# Designing a minibinder against an archaeal KH domain protein

Our target is the KRR1 small subunit processome component second KH domain-containing protein from a Candidatus Pacearchaeota archaeon.

Target sequence: MENIYIRKINDVRKNLKELGEKLNVKINLSKNQVTFKGDTLNEFDASRVFEAIAFGFSVKKALLLKNDDYVFRIVKIKGHTRRNLVDIKARLIGKKGKTKRVFSDTSGCELMISEAEVGIIGSSEDVQNVETAVITLIKGSKQTNMYRFLEKKNKIKKKAPLL

Starting minibinder: MSERQRARRRQAEKVAKKLAQAAYSKGDDETTGETVIDGAVYDFRAVRDGDDITVTPSSDDPAADVSDLGSWVYNPDTGEFRVIRRR

In silico complex, binder last:
């Protein structure tokens, strides 16, 4: 039985019925701790979903991971740069959130930026493209180079019905 | 091959894929998982080797039968997940 800490536990509490039904597990909450029990495969799915919620994704976006075609990738910023984390986060978000919005709009991925990490949810190919773009931005490339890269990779509309 | 054997293979395949995806998500060189399939305990070991993640089943449970399962290779760049047949 896995025990996951979730800072924003109210998001889980508000969606408890949906999470239990969609994940096919019995969910127990104790303060900020989440436990769940069910069939082994359902517990694997629940673990992935709750880890994404703990990272900061909404319940709706984390539930995409119930689909086996979707993956959750965590990129550690310090693994790719010696630069100041505040500066790198500013580059990843961009002026008025433009860069983060471009990632979401053009890639088909959901992006979440934490203090030291970047979380990415999407299909395997889309996540690979976004991870490449994120790492290149972390290493110092200009945002416009990343916009061109992602637009080139994403010729097809990315507004899938599941998102 | 019986329906029971086929179902066991499908469940093992799903576990292996989920374990490979978990290893990819965290960037770990090795990830292990333990699960029960058809009343027997199985261990799964996902190991990153270059661009691919290989998952190998094993078991110390006398009720388990790993001989029919094989191993799996997950390519996170493409999303491909393939079985490697045993002898």
């Amino acid at each position: 039985m896995e025990n996951i800490y979730i800072r924003k536990i109210n998001d889980v509490r508000k969606n408890l019925k949906e999470l239990g039904e969609k994940l096919n597990v019995k969910i127990n909450l104790s303060k900020n701790q989440v436990t769940f029990k069910g069939d082994t495969l359902n517990e694997f799915d629940a673990s992935r979903v709750f880890e994404a919620i703990a990272f900061g994704f909404s319940v709706k976006k984390a539930l995409l991971l119930k689909n086996d075609d979707y993956v959750f990738r965590i990129v550690k910023i310090k693994g790719h740069t010696r630069r100041n984390l505040v500066d790198i986060k500013a580059r990843l978000i961009g002026k008025k959130g433009k860069t983060k919005r471009v990632f979401s709009d053009t890639s088909g991925c959901e992006l979440m930026i934490s203090e030291a990490e970047v979380g990415i949810i999407g299909s395997s190919e889309d996540v690979q493209n976004v991870e490449t773009a994120v790492i290149t931005l972390i290493k110092g490339s200009k945002q416009t180079n990343m916009y061109r890269f992602l637009e080139k990779k994403n010729k097809i509309k990315k507004k899938a019905p599941l998102l | 091959m019986s329906e029971r054997q086929r179902a066991r293979r499908r469940q093992a395949e799903k576990v292996a894929k989920k374990l490979a995806q978990a290893a990819y998500s965290k960037g770990d060189d090795e990830t292990t998982g333990e699960t029960v399939i058809d009343g027997a305990v199985y261990d799964f070991r996902a190991v990153r080797d270059g661009d691919d993640i290989t998952v190998t089943p094993s078991s110390d449970d006398p009720a388990a039968d790993v001989s029919d399962l094989g191993s799996w290779v997950y390519n996170p760049d493409t999303g491909e997940f393939r079985v490697i047949r045993r002898r």

Every structure and binding outcome here is computed rather than measured.

## 1. Binder positions 15 and 36

We begin with two substitutions, valine 15 to alanine and valine 36 to glutamine. The variant ranks lower than the starting design, and its placement on the target is uncertain.

Val15, on the binder's first helix, rests against target Leu41 and Phe44, while Val36, on the first strand, only grazes target Thr40. Alanine may be too small for that hydrophobic patch, though either change could be responsible.

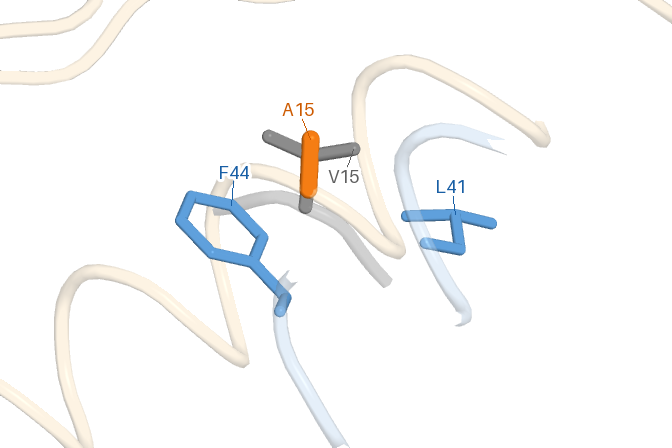
Valine 15 to alanine near target Leu41 and Phe44, with the old side chain gray, the new one orange and target residues blue. These views use one predicted model apiece and draw its polar contacts as dashes; the text goes by what most predictions agree on, which may be fewer bonds.

## 2. Binder positions 24 and 77

Next come tyrosine 24 to phenylalanine and aspartate 77 to glutamate. Predicted binding is reduced, with no reliable arrangement of the complex.

The binder's Tyr24 lies against target Val71 and Arg73 and hydrogen bonds to Glu131. Its loop residue Asp77 touches target Gln128. Losing the tyrosine hydroxyl could matter, as could lengthening the acidic side chain.

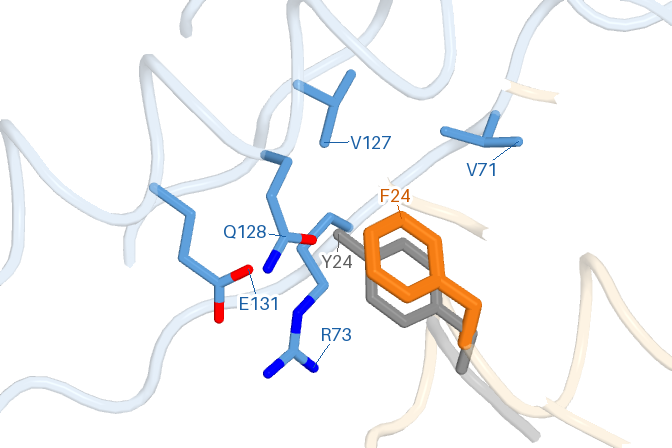
Tyrosine 24 to phenylalanine, with target Val71, Arg73 and Glu131.

## 3. Binder position 27

Now take glycine 27 to isoleucine. This variant ranks lower and cannot be placed with confidence.

Gly27 sits in the loop after the first helix, just brushing target Arg73. A branched side chain may crowd this spot or restrict a backbone shape that glycine allows.

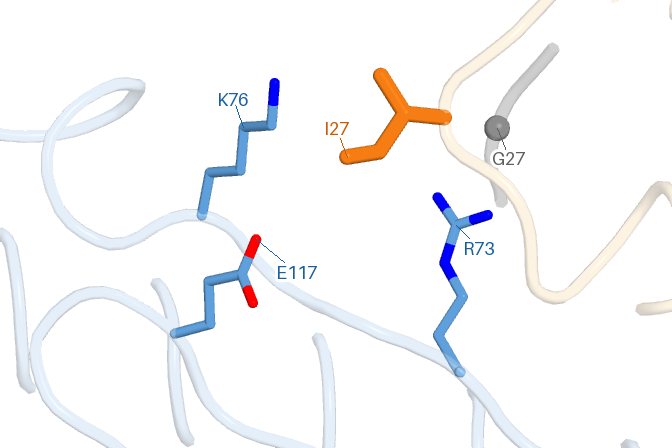
Glycine 27 to isoleucine, with target Arg73, Lys76 and Glu117.

## 4. Binder positions 21 and 77

Here we have glutamine 21 to lysine and aspartate 77 to serine. The modelled interface improves greatly, and we carry both forward in the best design so far.

On the first helix, Gln21 hydrogen bonds to target Arg48 and the Asp68 backbone, and touches Val71. Lys21 keeps the backbone bond, adds one to the Tyr70 backbone and forms a salt bridge with Asp68. The binder's Lys17 also pairs with Asp68, while its Lys18 leaves that residue and the like-charged Arg48.

Ser77 only skims target Ser124, Glu125 and Gln128, but an acid has gone from beside Glu125. Better charge matching is plausible at both sites, and we cannot divide the credit.

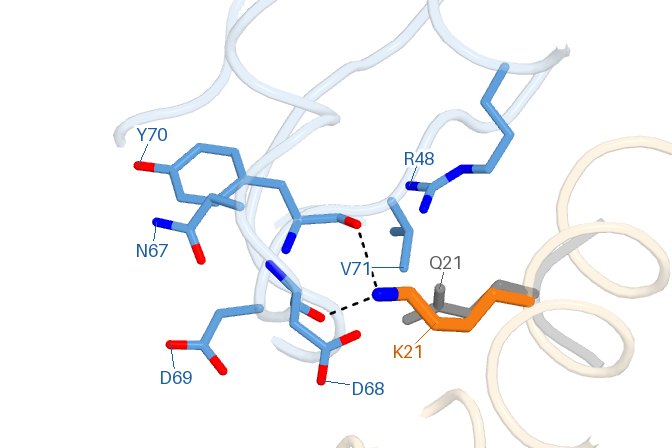
Glutamine 21 to lysine, with target Arg48, Asp68, Tyr70 and Val71.

## 5. Binder positions 21 and 77

With lysine 21 to tyrosine and serine 77 to asparagine, the variant ranks below the best design so far.

Tyr21 lies against target Arg48, Asp68 and Val71 and keeps the Asp68 backbone bond, but cannot form a salt bridge. The binder's Lys17 loses its bridge too, and Lys18 returns to Asp68 and the neighborhood of Arg48. Asn77 gains a hydrogen bond to target Gln128, yet the poorer charge arrangement seems to count for more.

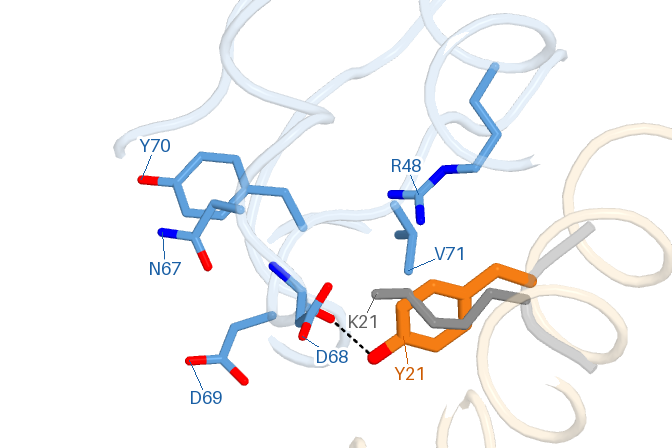
Lysine 21 to tyrosine, with target Arg48, Asp68 and Val71.

## 6. Binder positions 17 and 18

Consider lysine 17 to methionine together with lysine 18 to methionine. Predicted binding is sharply reduced, and no dependable complex emerges.

These helix lysines form salt bridges to the target, Lys17 with Asp68 and Lys18 with Asp45. Lys18 also leans on target Leu41 and Phe44. Methionine offers a long nonpolar chain without the charge, which suggests that at least one of these charges matters.

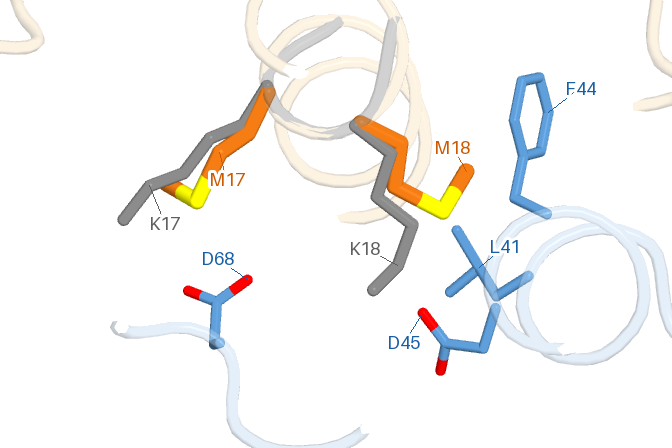
Lysine 17 to methionine and lysine 18 to methionine, overlaid on the earlier design's pose, with target Leu41, Phe44, Asp45 and Asp68.

## 7. Binder positions 19 and 25

The substitutions are leucine 19 to isoleucine and serine 25 to arginine. This variant ranks much lower, with its position on the target unresolved.

The binder's Leu19 makes only glancing contact with target Phe44. Ser25, at the end of the helix, hydrogen bonds to the backbone of target Phe72 and uses its own backbone to bond with Arg73 and Ile74. Arginine may be too bulky for so close an approach, although the isoleucine could contribute.

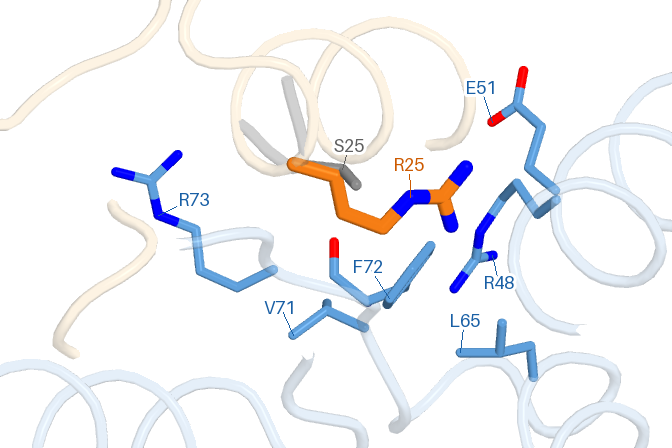
Serine 25 to arginine, overlaid on the earlier design's pose, with target Arg48, Phe72 and Arg73.

## 8. Binder position 19

What about leucine 19 to serine? Predicted binding is essentially unchanged, and we keep leucine.

Serine, like leucine, only brushes target Phe44, and the binder's Thr35 loses its hydrogen bond to target Thr40 at no evident cost. This tolerance points toward Arg25 as the problem in the previous variant, without proving it.

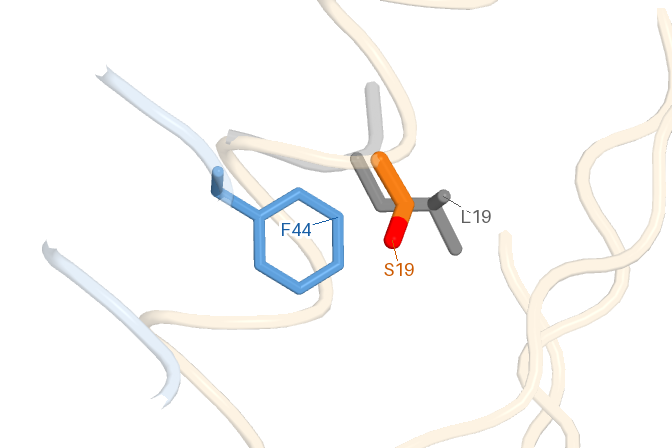
Leucine 19 to serine, beside target Phe44.

## 9. Binder positions 21 and 76

This variant combines lysine 21 to tyrosine with proline 76 to leucine. The modelled interface deteriorates.

Tyr21 now contacts target Asp69, Tyr70, Val71 and Ser124 in place of lysine's polar bonds. In the binder's loop, Pro76 grazes target Ser124, whereas the Leu76 backbone bonds to Gln128. Elsewhere, binder Lys17 shifts to target Asp69, Lys18 picks up Asp68, and Ser25 loses its backbone bond to Ile74. Both Tyr21 variants rank lower, consistent with a preference for lysine, though each carries another substitution.

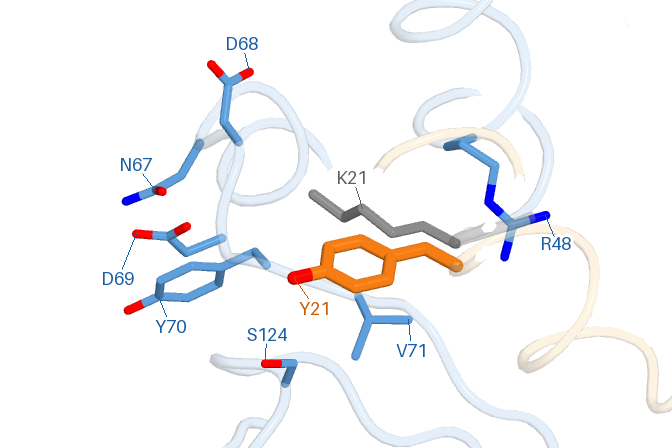
Lysine 21 to tyrosine, with target Asp68, Asp69, Tyr70, Val71 and Ser124.

## 10. Binder positions 24 and 36

Now we pair tyrosine 24 to phenylalanine with valine 36 to asparagine. The result ranks lower than the best design so far.

Phe24 keeps tyrosine's contact with target Val71 and Arg73 and reaches Val127 and Gln128, but its backbone bond to Arg73 is gone. Asn36 gives up valine's faint contact with target Thr40. The binder's Lys17 and Lys21 both lose their bridges to target Asp68, which Lys18 takes over. Added nonpolar contact apparently does not make up for these polar losses.

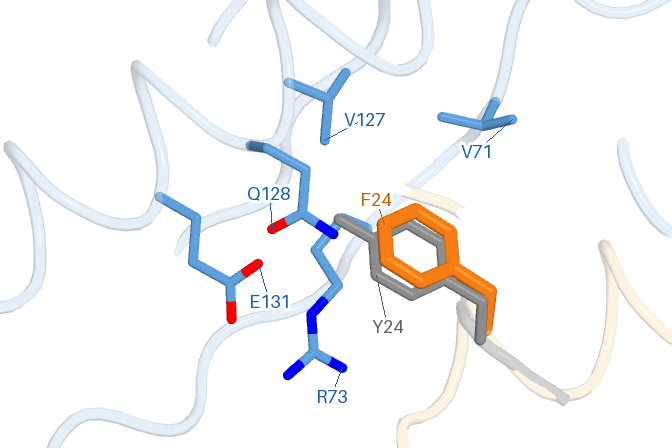
Tyrosine 24 to phenylalanine, with target Val71, Arg73, Val127 and Gln128.

## 11. Binder position 26

Take a charge reversal, lysine 26 to glutamate. Predicted binding is greatly reduced, and the binder has no well-defined placement.

In this design, loop residue Lys26 only skims target Glu51 and Arg73. Charges act over a distance, however, so glutamate may be repelled by target Glu51 and nearby Glu117.

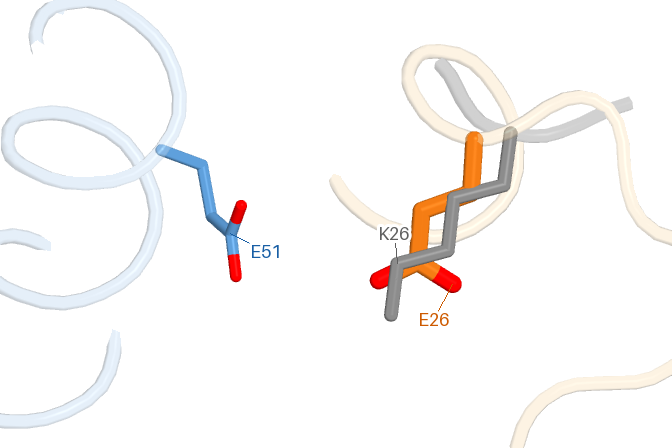
Lysine 26 to glutamate, near target Glu51.

## 12. Binder positions 14 and 18

Here the substitutions are lysine 14 to arginine and lysine 18 to glutamate. The variant ranks far lower and yields no trustworthy complex.

The binder's Lys14 rests on target Leu41, and arginine preserves its charge. Glu18 would put an acid where lysine pairs with target Asp45. That repulsion is the likelier cause, though it is not tested alone.

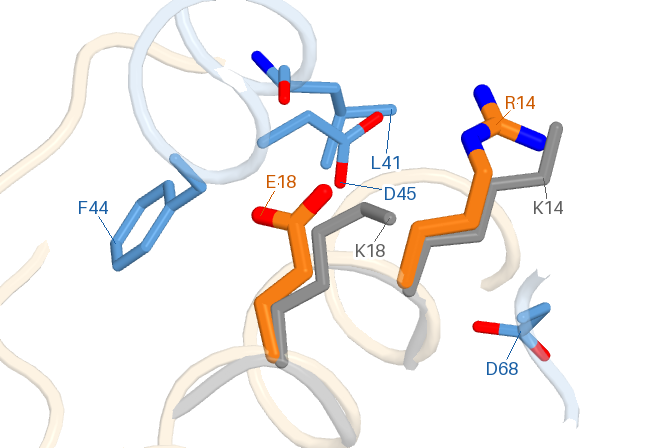
Lysine 14 to arginine and lysine 18 to glutamate, overlaid on the earlier design's pose, with target Leu41, Phe44, Asp45 and Asp68.

## 13. Binder positions 15 and 26

Next are valine 15 to isoleucine and lysine 26 to arginine. Predicted binding is improved, making this the best design so far.

Val15 touches target Phe44, and the larger Ile15 reaches Thr40 as well. Arg26 keeps the positive charge but only grazes target Arg73. The binder's Ala22 also settles against target Arg48. Snugger helix packing may explain the gain, but neither substitution is isolated.

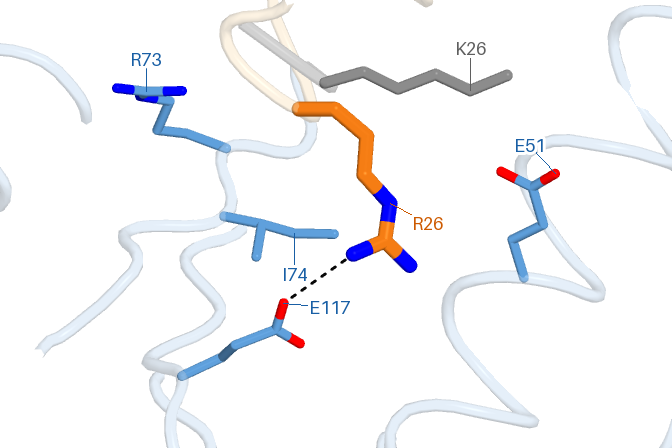
Lysine 26 to arginine, with target Glu51, Arg73, Ile74 and Glu117.

## 14. Binder positions 26 and 77

Arginine 26 to lysine and serine 77 to aspartate restore two starting residues. The modelled interface deteriorates markedly.

Notice that Lys26 gains a salt bridge with target Glu51, so an added bridge is no guarantee. Ser77, which by now hydrogen bonds to target Gln128, gives way to an aspartate that simply touches it. Binder Ala22 loses target Arg48, while binder Tyr74 gains a bond to target Ser124. An acid near target Glu125 may be costly, as may the loss of arginine.

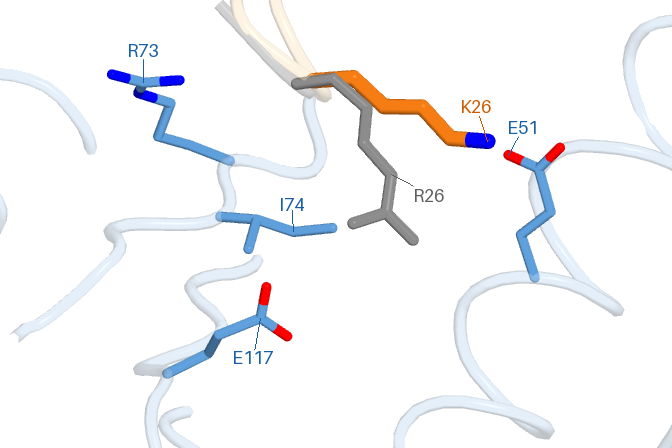
Arginine 26 to lysine, with target Glu51, Arg73 and Glu117.

## 15. Binder positions 25 and 77

With serine 25 to glutamate and serine 77 to histidine, the variant ranks much lower, and its binding arrangement is uncertain.

Both binder serines make hydrogen bonds: Ser25 to target Arg48 and the strand from Phe72 to Ile74, and Ser77 to target Gln128. Long side chains of either charge at position 25 have now accompanied large drops, suggesting limited room, although both came with a second substitution.

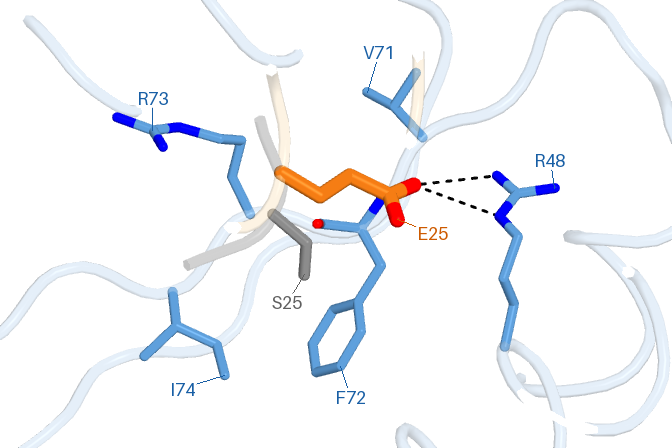
Serine 25 to glutamate, with target Arg48, Phe72, Arg73 and Ile74.

## 16. Binder position 26

Now consider arginine 26 to serine. Predicted binding is strongly reduced.

Both side chains only brush target Arg73. Binder Lys21 loses its bond to the target's Tyr70 backbone, and binder Tyr24 gains contact with target Val127. These small shifts hardly explain the drop. Taken with the glutamate variant, it suggests that positive charge matters here.

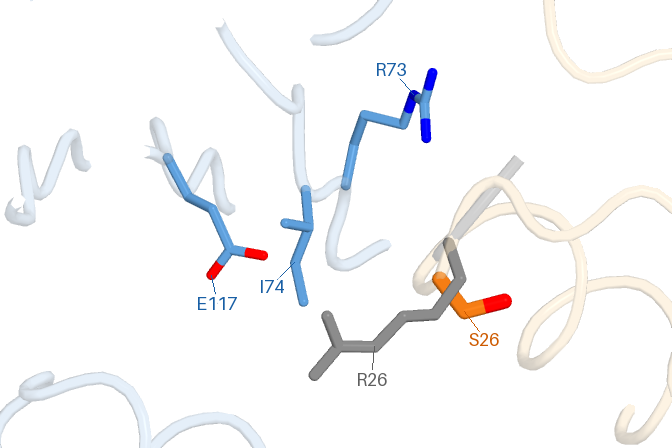
Arginine 26 to serine, with target Arg73, Ile74 and Glu117.

## 17. Binder position 81

We turn to phenylalanine 81 to methionine. The variant ranks higher, and we keep it.

Neither residue, on the binder's fifth strand, makes persistent contact with the target, so contacts do not explain the gain. An effect on the binder's own packing is possible.

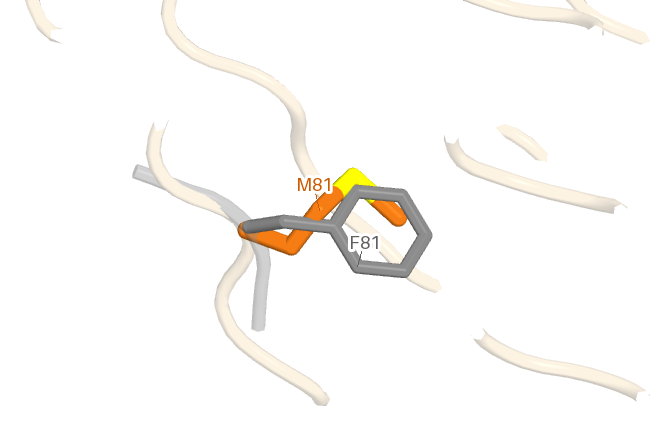
Phenylalanine 81 to methionine, with no target residue close enough to draw.

## What the predictions favor

That variant is the best overall. It carries Ile15, Lys21, Arg26, Ser77 and Met81, ranks far above the start and has a confidently modelled interface.

Final sequence: MSERQRARRRQAEKIAKKLAKAAYSRGDDETTGETVIDGAVYDFRAVRDGDDITVTPSSDDPAADVSDLGSWVYNPSTGEMRVIRRR

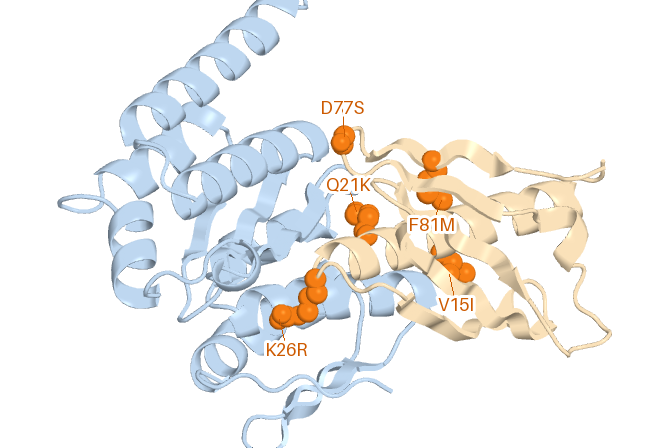
The final complex, with the target pale blue, the binder pale orange and side chains that differ from the start as orange spheres.

The binder's first helix carries most of the interface. The predictions favor a branched hydrophobic residue at position 15, against target Thr40 and Phe44, with the binder's Gln11, Lys14 and Lys18 covering target Leu41. They favor lysines at 17, 18 and 21, facing target Asp45 and Asp68. Position 19 tolerates serine.

At the helix end, they favor Tyr24, against target Val71 and Arg73 and bonded to Glu131, and a small Ser25 beside the target's strand. The following loop does best with Arg26, which in the final model touches target Ile74 and pairs with Glu117, and with glycine at 27. Farther along the binder, they favor a small, neutral Ser77 beside target Gln128, and Met81 away from the interface.

The clearest things to avoid are glutamate or serine at binder position 26 and isoleucine at 27, each tested alone. Paired substitutions also argue, less firmly, against removing the helix's positive charges, enlarging position 25 or placing an acid at 77.